Biochemist: The target is a chalcone isomerase family protein from Betaproteobacteria.

Its sequence: MKRWRLIPILLALVAGNVLALPDPVRAGRADWREWGSGEMTWFGFALYRATLWVSGQDDGVLREGVPLALALEYRRDIPGERIVRASVDEMRKLGATEAQLQGWEAEMRRVFPDVKKGDVLTGVLLPGQGARFFHQNRLLGDVTDAAFARTFFAIWLDPKTSAPDVRLALLRLKAD

The starting minibinder: EDLYEKYKNSPVPKELVKKFDKKFGEPTDEEIEQPLKDFEEKYEKGDKEGFKKFLKKVKEAIKQ

This is the structural model for those sequences.
Amino acid sequence: MKRWRLIPILLALVAGNVLALPDPVRAGRADWREWGSGEMTWFGFALYRATLWVSGQDDGVLREGVPLALALEYRRDIPGERIVRASVDEMRKLGATEAQLQGWEAEMRRVFPDVKKGDVLTGVLLPGQGARFFHQNRLLGDVTDAAFARTFFAIWLDPKTSAPDVRLALLRLKAD
Amino acid sequence: EDLYEKYKNSPVPKELVKKFDKKFGEPTDEEIEQPLKDFEEKYEKGDKEGFKKFLKKVKEAIKQ
Repeated sequence: MKRWRLIPILLALVAGNVLALPDPVRAGRADWREWGSGEMTWFGFALYRATLWVSGQDDGVLREGVPLALALEYRRDIPGERIVRASVDEMRKLGATEAQLQGWEAEMRRVFPDVKKGDVLTGVLLPGQGARFFHQNRLLGDVTDAAFARTFFAIWLDPKTSAPDVRLALLRLKAD
Repeated sequence: EDLYEKYKNSPVPKELVKKFDKKFGEPTDEEIEQPLKDFEEKYEKGDKEGFKKFLKKVKEAIKQ
């Protein structure tokens, strides 16, 4: 575990930004709930707070095949091209092929905006279909590619993530 | 304590700031200062092995 990288793990208040889920996301399914949250940093520099939302029952088990939403509240301005490049780099580390990344980079450049401090970007994983992205309540667009959606959310949720303490916080897991 | 002071006074923090700038955009003074304060506090609480692991990763990141 990289405890130094994640020393300032913000165990944000469970109810903190829960009202930030986009209205169209809530309208699509009535059973969204906050699962976990964590602070993303880069060598101690604050980037954003991530909150994982899950549709379905909360019996303590996170099931595969249900819709997820990941809300990112940015702690600083980041140009959209930098968000795309960082995503490509992380997806490559997780095993995406260069052929996949070429197409996925184009989709992310089409959808991802520049963000300002305090902005909330929300990605919704639609199982078997793809990912839908929002800026506050505004639909940014869809990437209708199931492999893209799985790999994109893996950036935060895969055991091989470059941010293991954020993953643990998002998934309600304990460090080993 | 000697390890943290060596880090603070080396070129490594400035080189890390340059990498941050390339990756995410130019940081403010507060964004630069806050990680240093957090590391100093943690180091003073005795986590020297964690700090050594952090330094190794910082040095690898700077080379890229």

Structural biologist: All structures and binding effects here are computed, and would need confirming by experiment.

Biochemist: What happens with phenylalanine in place of Leu16 and glutamate in place of Phe24, in the binder's second helix?

Structural biologist: Leu16 rests against the target's Trp42, Phe43 and Phe45, and Phe24 against its Trp42 and Leu47. The variant is predicted to bind much more weakly, with no reliable placement. A charge among hydrophobic residues may be costly, as may extra bulk at 16.

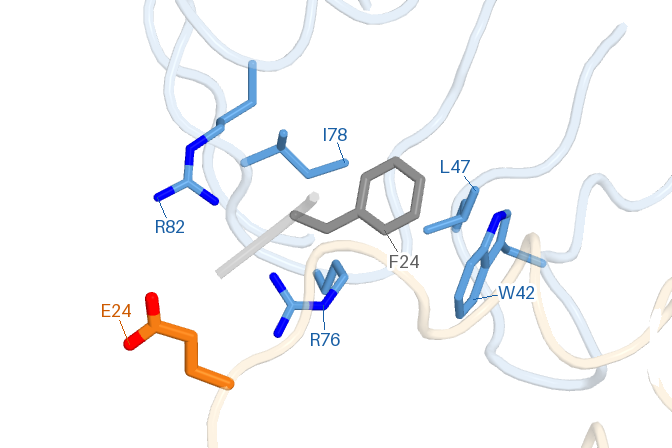
Glutamate (orange) in place of Phe24 (gray), overlaid on the earlier pose, with target Trp42, Leu47 and Arg76 in blue. Dashes in these pictures mark polar contacts in a single prediction; the description keeps to bonds found in a majority of the models.

Biochemist: And tyrosine in place of Phe24, with methionine in place of Pro35?

Structural biologist: Phe24 also has a backbone hydrogen bond with target Arg76, while Pro35, in the third helix, meets target Gly44 and Phe45. This variant is predicted to bind more tightly and becomes the working design. Both positions keep their partners and Tyr24 adds target Ile78, though Leu16 leaves target Phe45. Either the longer ring substituent or methionine's flexibility could improve the fit.

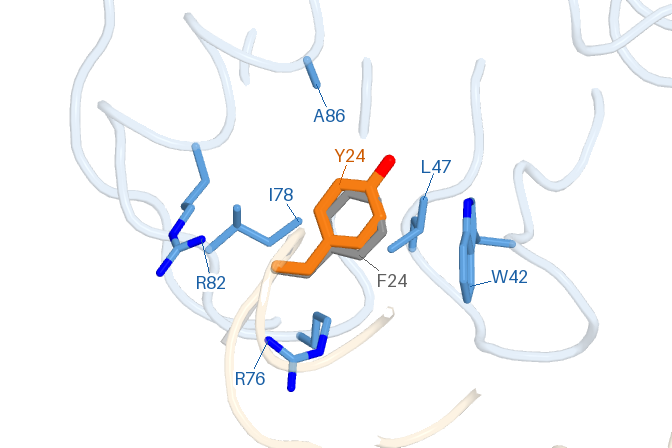
Tyrosine in place of Phe24, with target Trp42, Leu47, Arg76 and Ile78.

Biochemist: What about aspartate in place of Gly25 and tyrosine in place of Asp38?

Structural biologist: Gly25, in a loop, grazes target Arg76, and Asp38, in the third helix, grazes target Gly44. The pair is predicted to be very harmful, and no dependable pose emerges. Such light contacts explain little, though the loop may need glycine's backbone freedom.

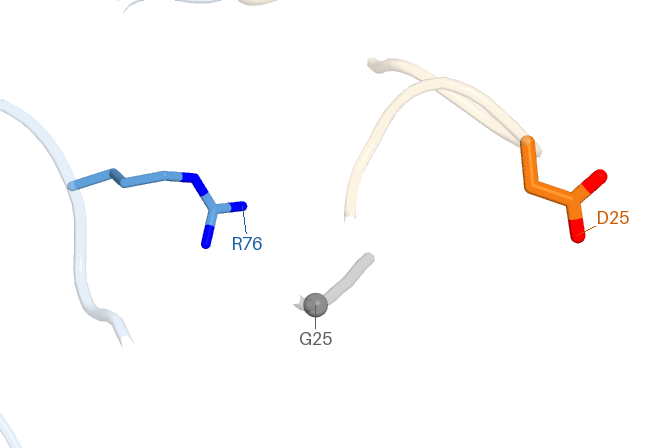
Aspartate in place of Gly25, overlaid on the earlier pose beside target Arg76.

Biochemist: Leucine in place of Lys23, and asparagine in place of Phe39?

Structural biologist: Lys23, in the second helix, lies on target Trp42; Phe39, in the third, has no steady target partner. The mutations are predicted to be helpful, and both join the working design. Leu23 stays on that tryptophan, and Asn39 hydrogen-bonds to the backbone of target Phe43. The gain could come from the more hydrophobic contact, the new bond, or both.

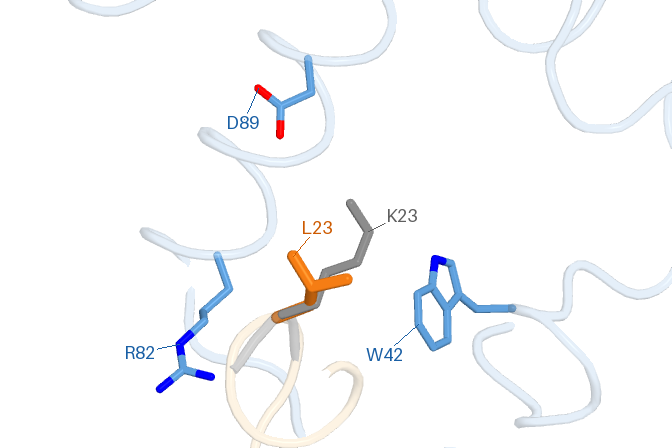
Leucine in place of Lys23, with target Trp42, Arg82 and Asp89.

Biochemist: How about asparagine in place of Asp38 and tyrosine in place of Phe54?

Structural biologist: Asp38 now sits against target Gly44, and Phe54, in the fourth helix, against target Phe43. The pair is predicted to be harmless but no improvement, so it is not kept. Both contacts persist, and Asn38 adds a hydrogen bond to that glycine's backbone, perhaps merely replacing one with water.

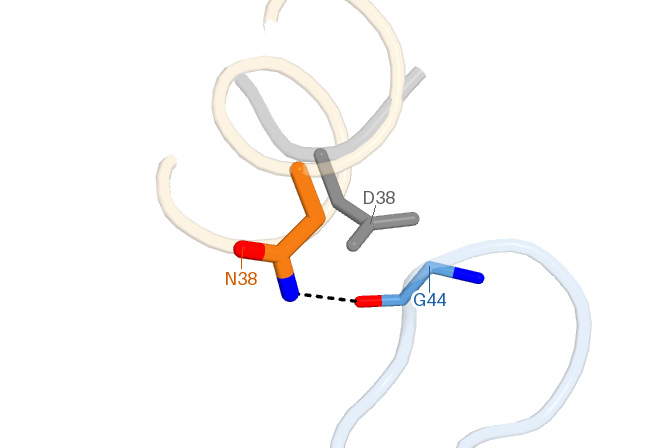
Asparagine in place of Asp38, beside target Gly44.

Biochemist: Suppose tyrosine in place of Phe54 comes with alanine in place of Met35.

Structural biologist: Met35 covers the target's Gly44 and Phe45, and Phe54 its Phe43. Predicted binding is much weaker. The binder shifts: Ala35 retains only target Phe45, Phe20 loses target Leu47 and Arg76, and Lys19 nears the like-charged target Lys93. Since Tyr54 is tolerated alongside Asn38, I suspect the alanine, although the mutations may interact.

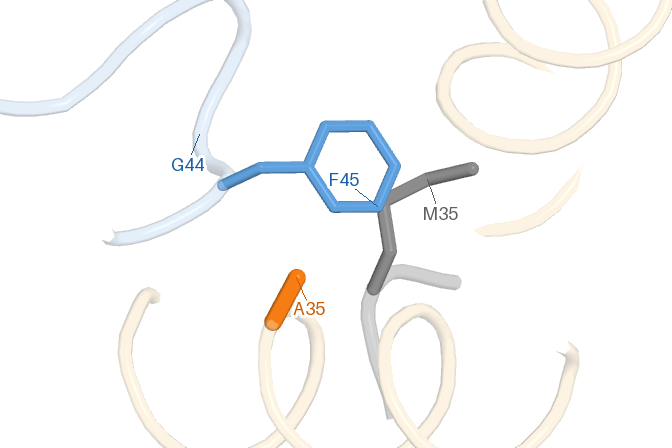
Alanine in place of Met35, with target Gly44 and Phe45 and the old binder overlaid on the new pose.

Biochemist: What of tryptophan in place of Leu16 and glutamate in place of Lys22?

Structural biologist: From the second helix, Leu16 touches target Trp42 and Phe43, and Lys22 has a backbone hydrogen bond with target Arg82. The variant is predicted to bind far more weakly. Glu22 preserves that bond, but Trp16 only skims the two rings, suggesting that it is too large to settle against them.

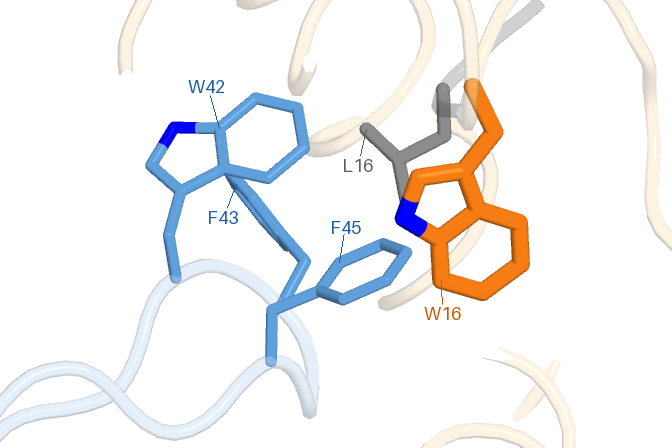
Tryptophan in place of Leu16, with target Trp42, Phe43 and Phe45.

Biochemist: And tryptophan in place of Leu16 together with tyrosine in place of Phe54?

Structural biologist: Both existing residues contact target Phe43, with Leu16 also on target Trp42. This combination is predicted to be severely harmful. The binder has no convincing placement, so crowding around the target's aromatic rings is only a guess.

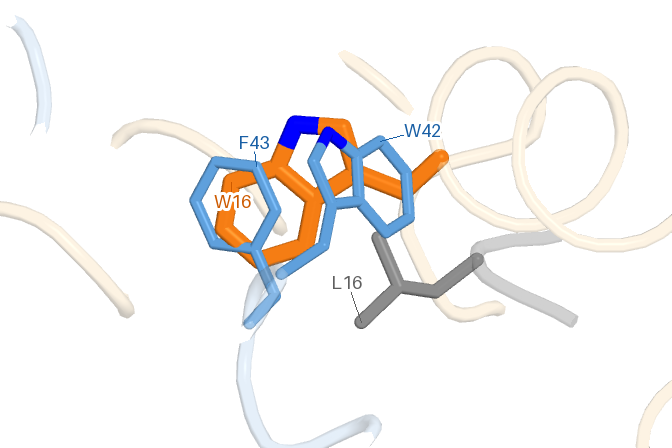
Tryptophan in place of Leu16, overlaid on the earlier pose near target Trp42 and Phe43.

Biochemist: Alanine in place of Lys18, with isoleucine in place of Val58?

Structural biologist: Lys18, in the second helix, makes no lasting target contact; Val58, in the fourth, touches target Phe43. The variant is expected to bind much more weakly. Ile58 still touches that ring and Ala18 remains uninvolved, so the contacts don't explain the loss.

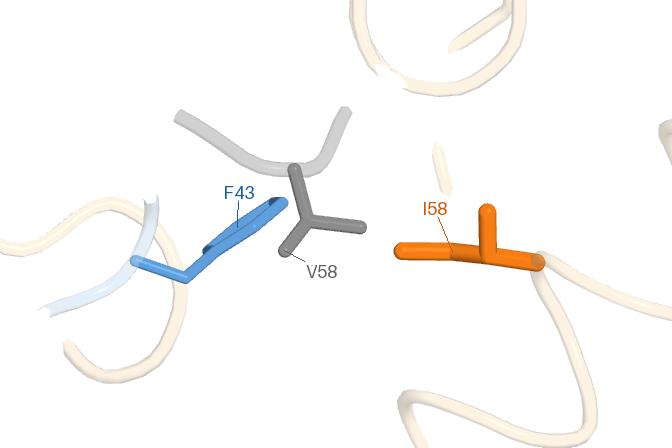
Isoleucine in place of Val58, with target Phe43 and the old binder overlaid on the new pose.

Biochemist: What if isoleucine in place of Val58 accompanies tyrosine in place of Phe54?

Structural biologist: Val58 and Phe54 sit a helical turn apart and share target Phe43. Changing both is predicted to be very harmful, leaving the pose uncertain. Each mutation adds bulk, and the space around that ring may be too snug.

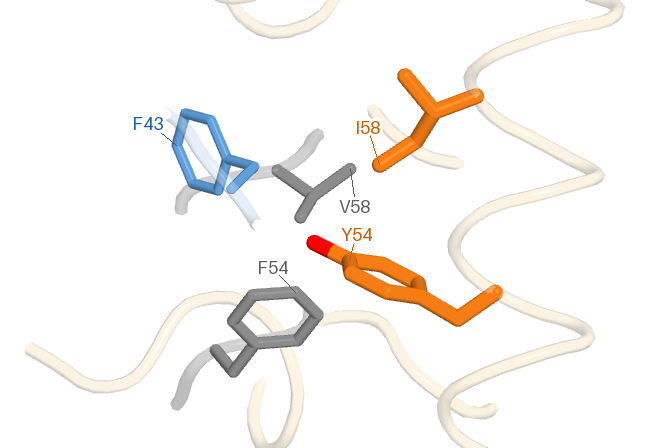
Isoleucine in place of Val58 and tyrosine in place of Phe54, overlaid on the earlier pose by target Phe43.

Biochemist: How do alanine in place of Phe20 and histidine in place of Asn39 fare?

Structural biologist: Phe20, in the second helix, spans the target's Trp42, Phe45, Leu47 and Arg76, while Asn39 bonds to its Phe43 backbone. Binding is predicted to be far weaker. Ala20 reaches only target Trp42 and Phe45, His39 finds no steady partner, and Lys22 loses its bond with target Arg82. Lost packing and lost hydrogen bonds probably both matter.

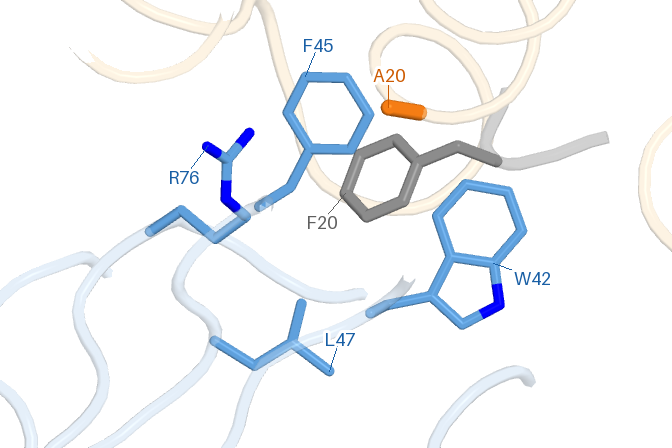
Alanine in place of Phe20, with target Trp42, Phe45, Leu47 and Arg76.

Biochemist: What about phenylalanine in place of Tyr24 and proline in place of Met35, restoring the starting residues?

Structural biologist: Tyr24 contacts the target's Trp42, Leu47 and Ile78, and Met35 its Gly44 and Phe45. The reversal is predicted to be strongly harmful. Phe24 misses target Ile78, and although Pro35 keeps methionine's partners, Asn39 loses its hydrogen bond. That bond may depend on how these residues seat the third helix.

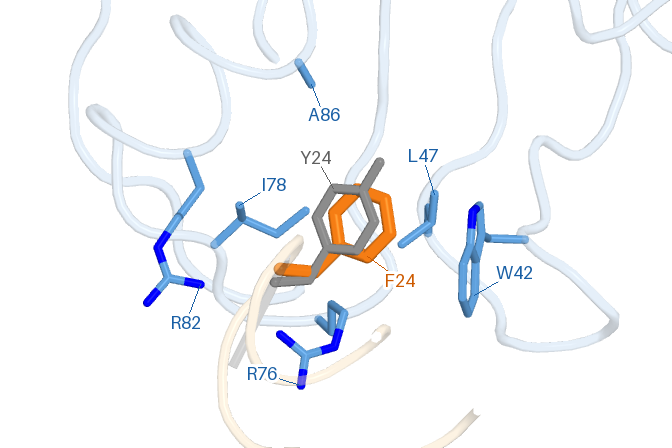
Phenylalanine in place of Tyr24, with target Trp42, Leu47, Arg76 and Ile78.

Biochemist: Tyrosine in place of Met35 and phenylalanine in place of Ala61?

Structural biologist: Met35 lies over target Gly44 and Phe45, and Ala61, in the fourth helix, abuts target Phe43. The variant is predicted to bind much more weakly and lacks a trustworthy pose. Either new ring might obstruct the approach of this target loop.

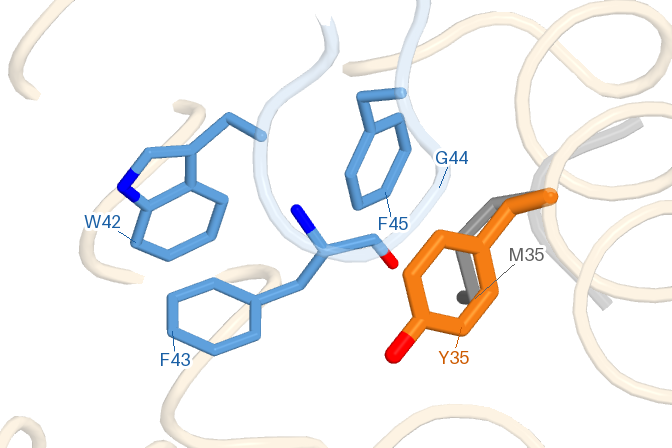
Tyrosine in place of Met35, overlaid on the earlier pose with target Phe43, Gly44 and Phe45.

Biochemist: And valine in place of Phe54, with glutamine in place of Lys57?

Structural biologist: Both fourth-helix residues lean on target Phe43. Their replacement is predicted to be highly harmful. Val54 loses steady contact, Gln57 only brushes the ring, and Asn39's hydrogen bond disappears. The shorter side chains probably leave the target's phenylalanine poorly enclosed.

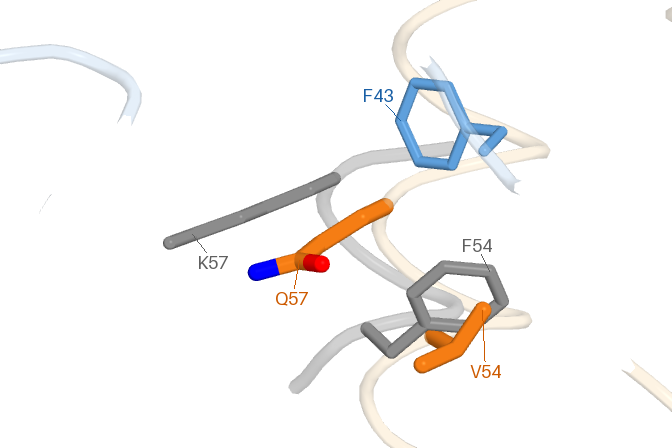
Glutamine in place of Lys57 and valine in place of Phe54, with target Phe43.

Biochemist: What follows from alanine in place of Met35 and serine in place of Asp38?

Structural biologist: Both current residues meet target Gly44, and Met35 also meets target Phe45. The variant is predicted to bind more weakly. Ala35 keeps both partners, but Ser38 hardly reaches the glycine. Smaller side chains plausibly cover less of the loop.

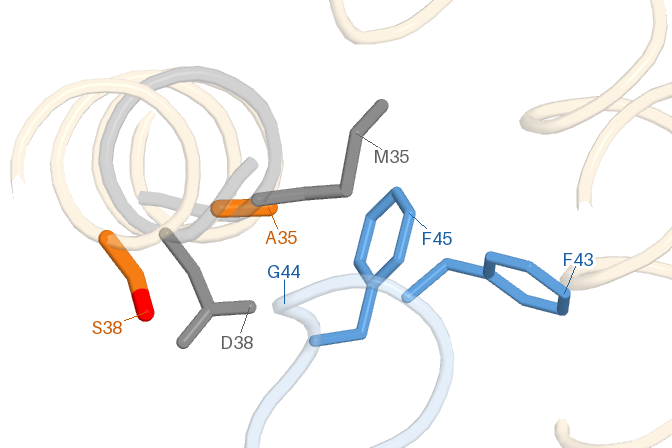
Alanine in place of Met35 and serine in place of Asp38, with target Phe43, Gly44 and Phe45.

Biochemist: Glutamate in place of Leu23, and serine in place of Asn39?

Structural biologist: Leu23 rests on the target's Trp42, and Asn39 bonds to its Phe43 backbone. These mutations are predicted to be harmful. Glu23 trades the tryptophan for a salt bridge and backbone hydrogen bond with target Arg82, which loses its bond to binder Asp21. Ser39 makes only glancing contact. The new charge pair apparently cannot repay those losses.

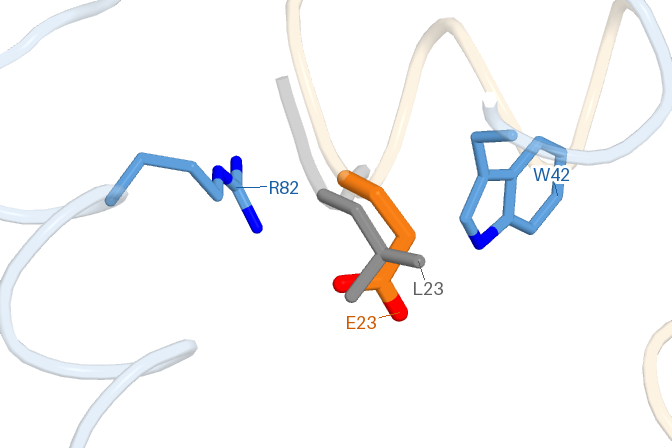
Glutamate in place of Leu23, with target Trp42 and Arg82.

Biochemist: How about leucine in place of Pro27 and alanine in place of Phe54?

Structural biologist: Pro27, in the binder's loop, touches target Phe45, and Phe54 touches target Phe43. Much weaker binding is predicted. Leu27 keeps its contact, but Ala54 falls out of reach and Asn39's hydrogen bond goes. This resembles the valine variant, pointing to a need for the ring at 54 without isolating it.

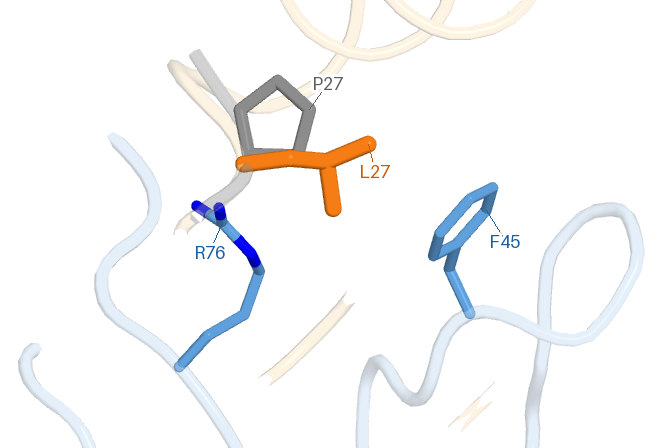
Leucine in place of Pro27, with target Phe45 and Arg76.

Biochemist: Tyrosine in place of Phe20, with glutamine in place of Tyr24?

Structural biologist: Both existing rings lie against target Trp42 and Leu47. The variant is predicted to bind far more weakly, with no well-defined pose. Glutamine removes an aromatic surface and tyrosine may bury a hydroxyl, either of which could suit this hydrophobic patch poorly.

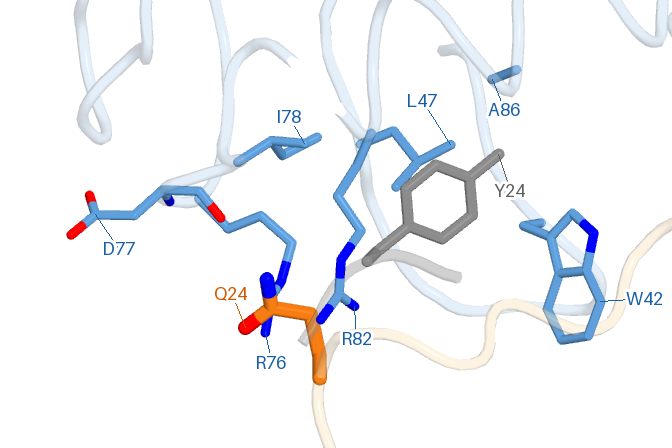
Glutamine in place of Tyr24, overlaid on the earlier pose with target Trp42, Leu47, Arg76 and Ile78.

Biochemist: And isoleucine in place of Leu16, with leucine in place of Asp38?

Structural biologist: Leu16 contacts the target's Trp42 and Phe43, and Asp38 its Gly44. The pair is predicted to be harmful. Leu38 stays on the glycine, while Ile16 exchanges target Phe43 for Phe45, which binder Glu31 and Ile32 now also touch. Branching nearer the backbone may redirect the packing unfavorably.

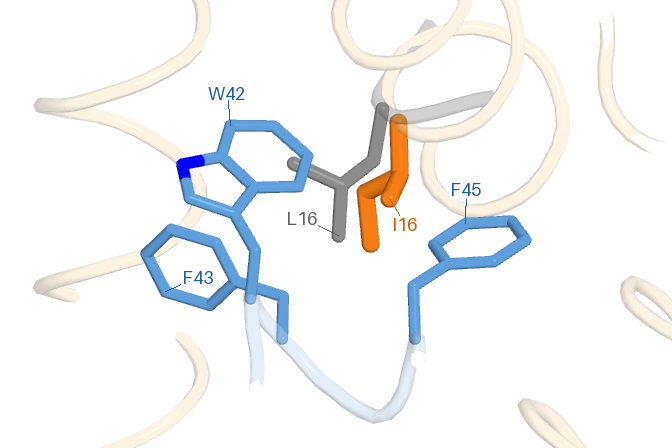
Isoleucine in place of Leu16, with target Trp42, Phe43 and Phe45.

Biochemist: Which design comes out best overall?

Structural biologist: The working design with leucine in place of Lys23, tyrosine in place of Phe24, methionine in place of Pro35 and asparagine in place of Phe39. It is predicted to bind much more tightly than the starting design, with a confidently modelled interface.

Its sequence: EDLYEKYKNSPVPKELVKKFDKLYGEPTDEEIEQMLKDNEEKYEKGDKEGFKKFLKKVKEAIKQ

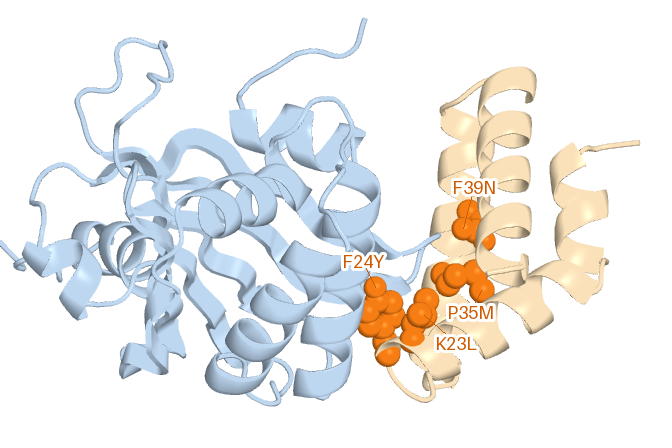
The whole final complex, with the target pale blue, the binder pale orange and side chains that differ from the start as orange spheres.

Biochemist: So what does this target want from a binder?

Structural biologist: The predictions favor close hydrophobic packing around the target's strand residues Trp42, Phe45 and Leu47 and its loop residue Phe43. The binder's second helix supplies leucines at 16 and 23 and aromatic rings at 20 and 24, with Tyr24 reaching target Ile78. Its fourth helix surrounds target Phe43 with a ring at 54, long Lys57, and compact Val58 and Ala61.

On the third helix, they favor flexible Met35 over target Gly44 and Phe45, and Asn39's amide for bonding to the target's backbone. Backbone hydrogen bonds engage target Arg76 and Arg82, and binder Glu31 forms a salt bridge with the former.

They disfavor variants that shrink binder positions 20, 35 or 54, put glutamate or glutamine at 24, or add bulk at 16, 25, 58 or 61. Because the mutations all come in pairs, each single-position preference remains an inference.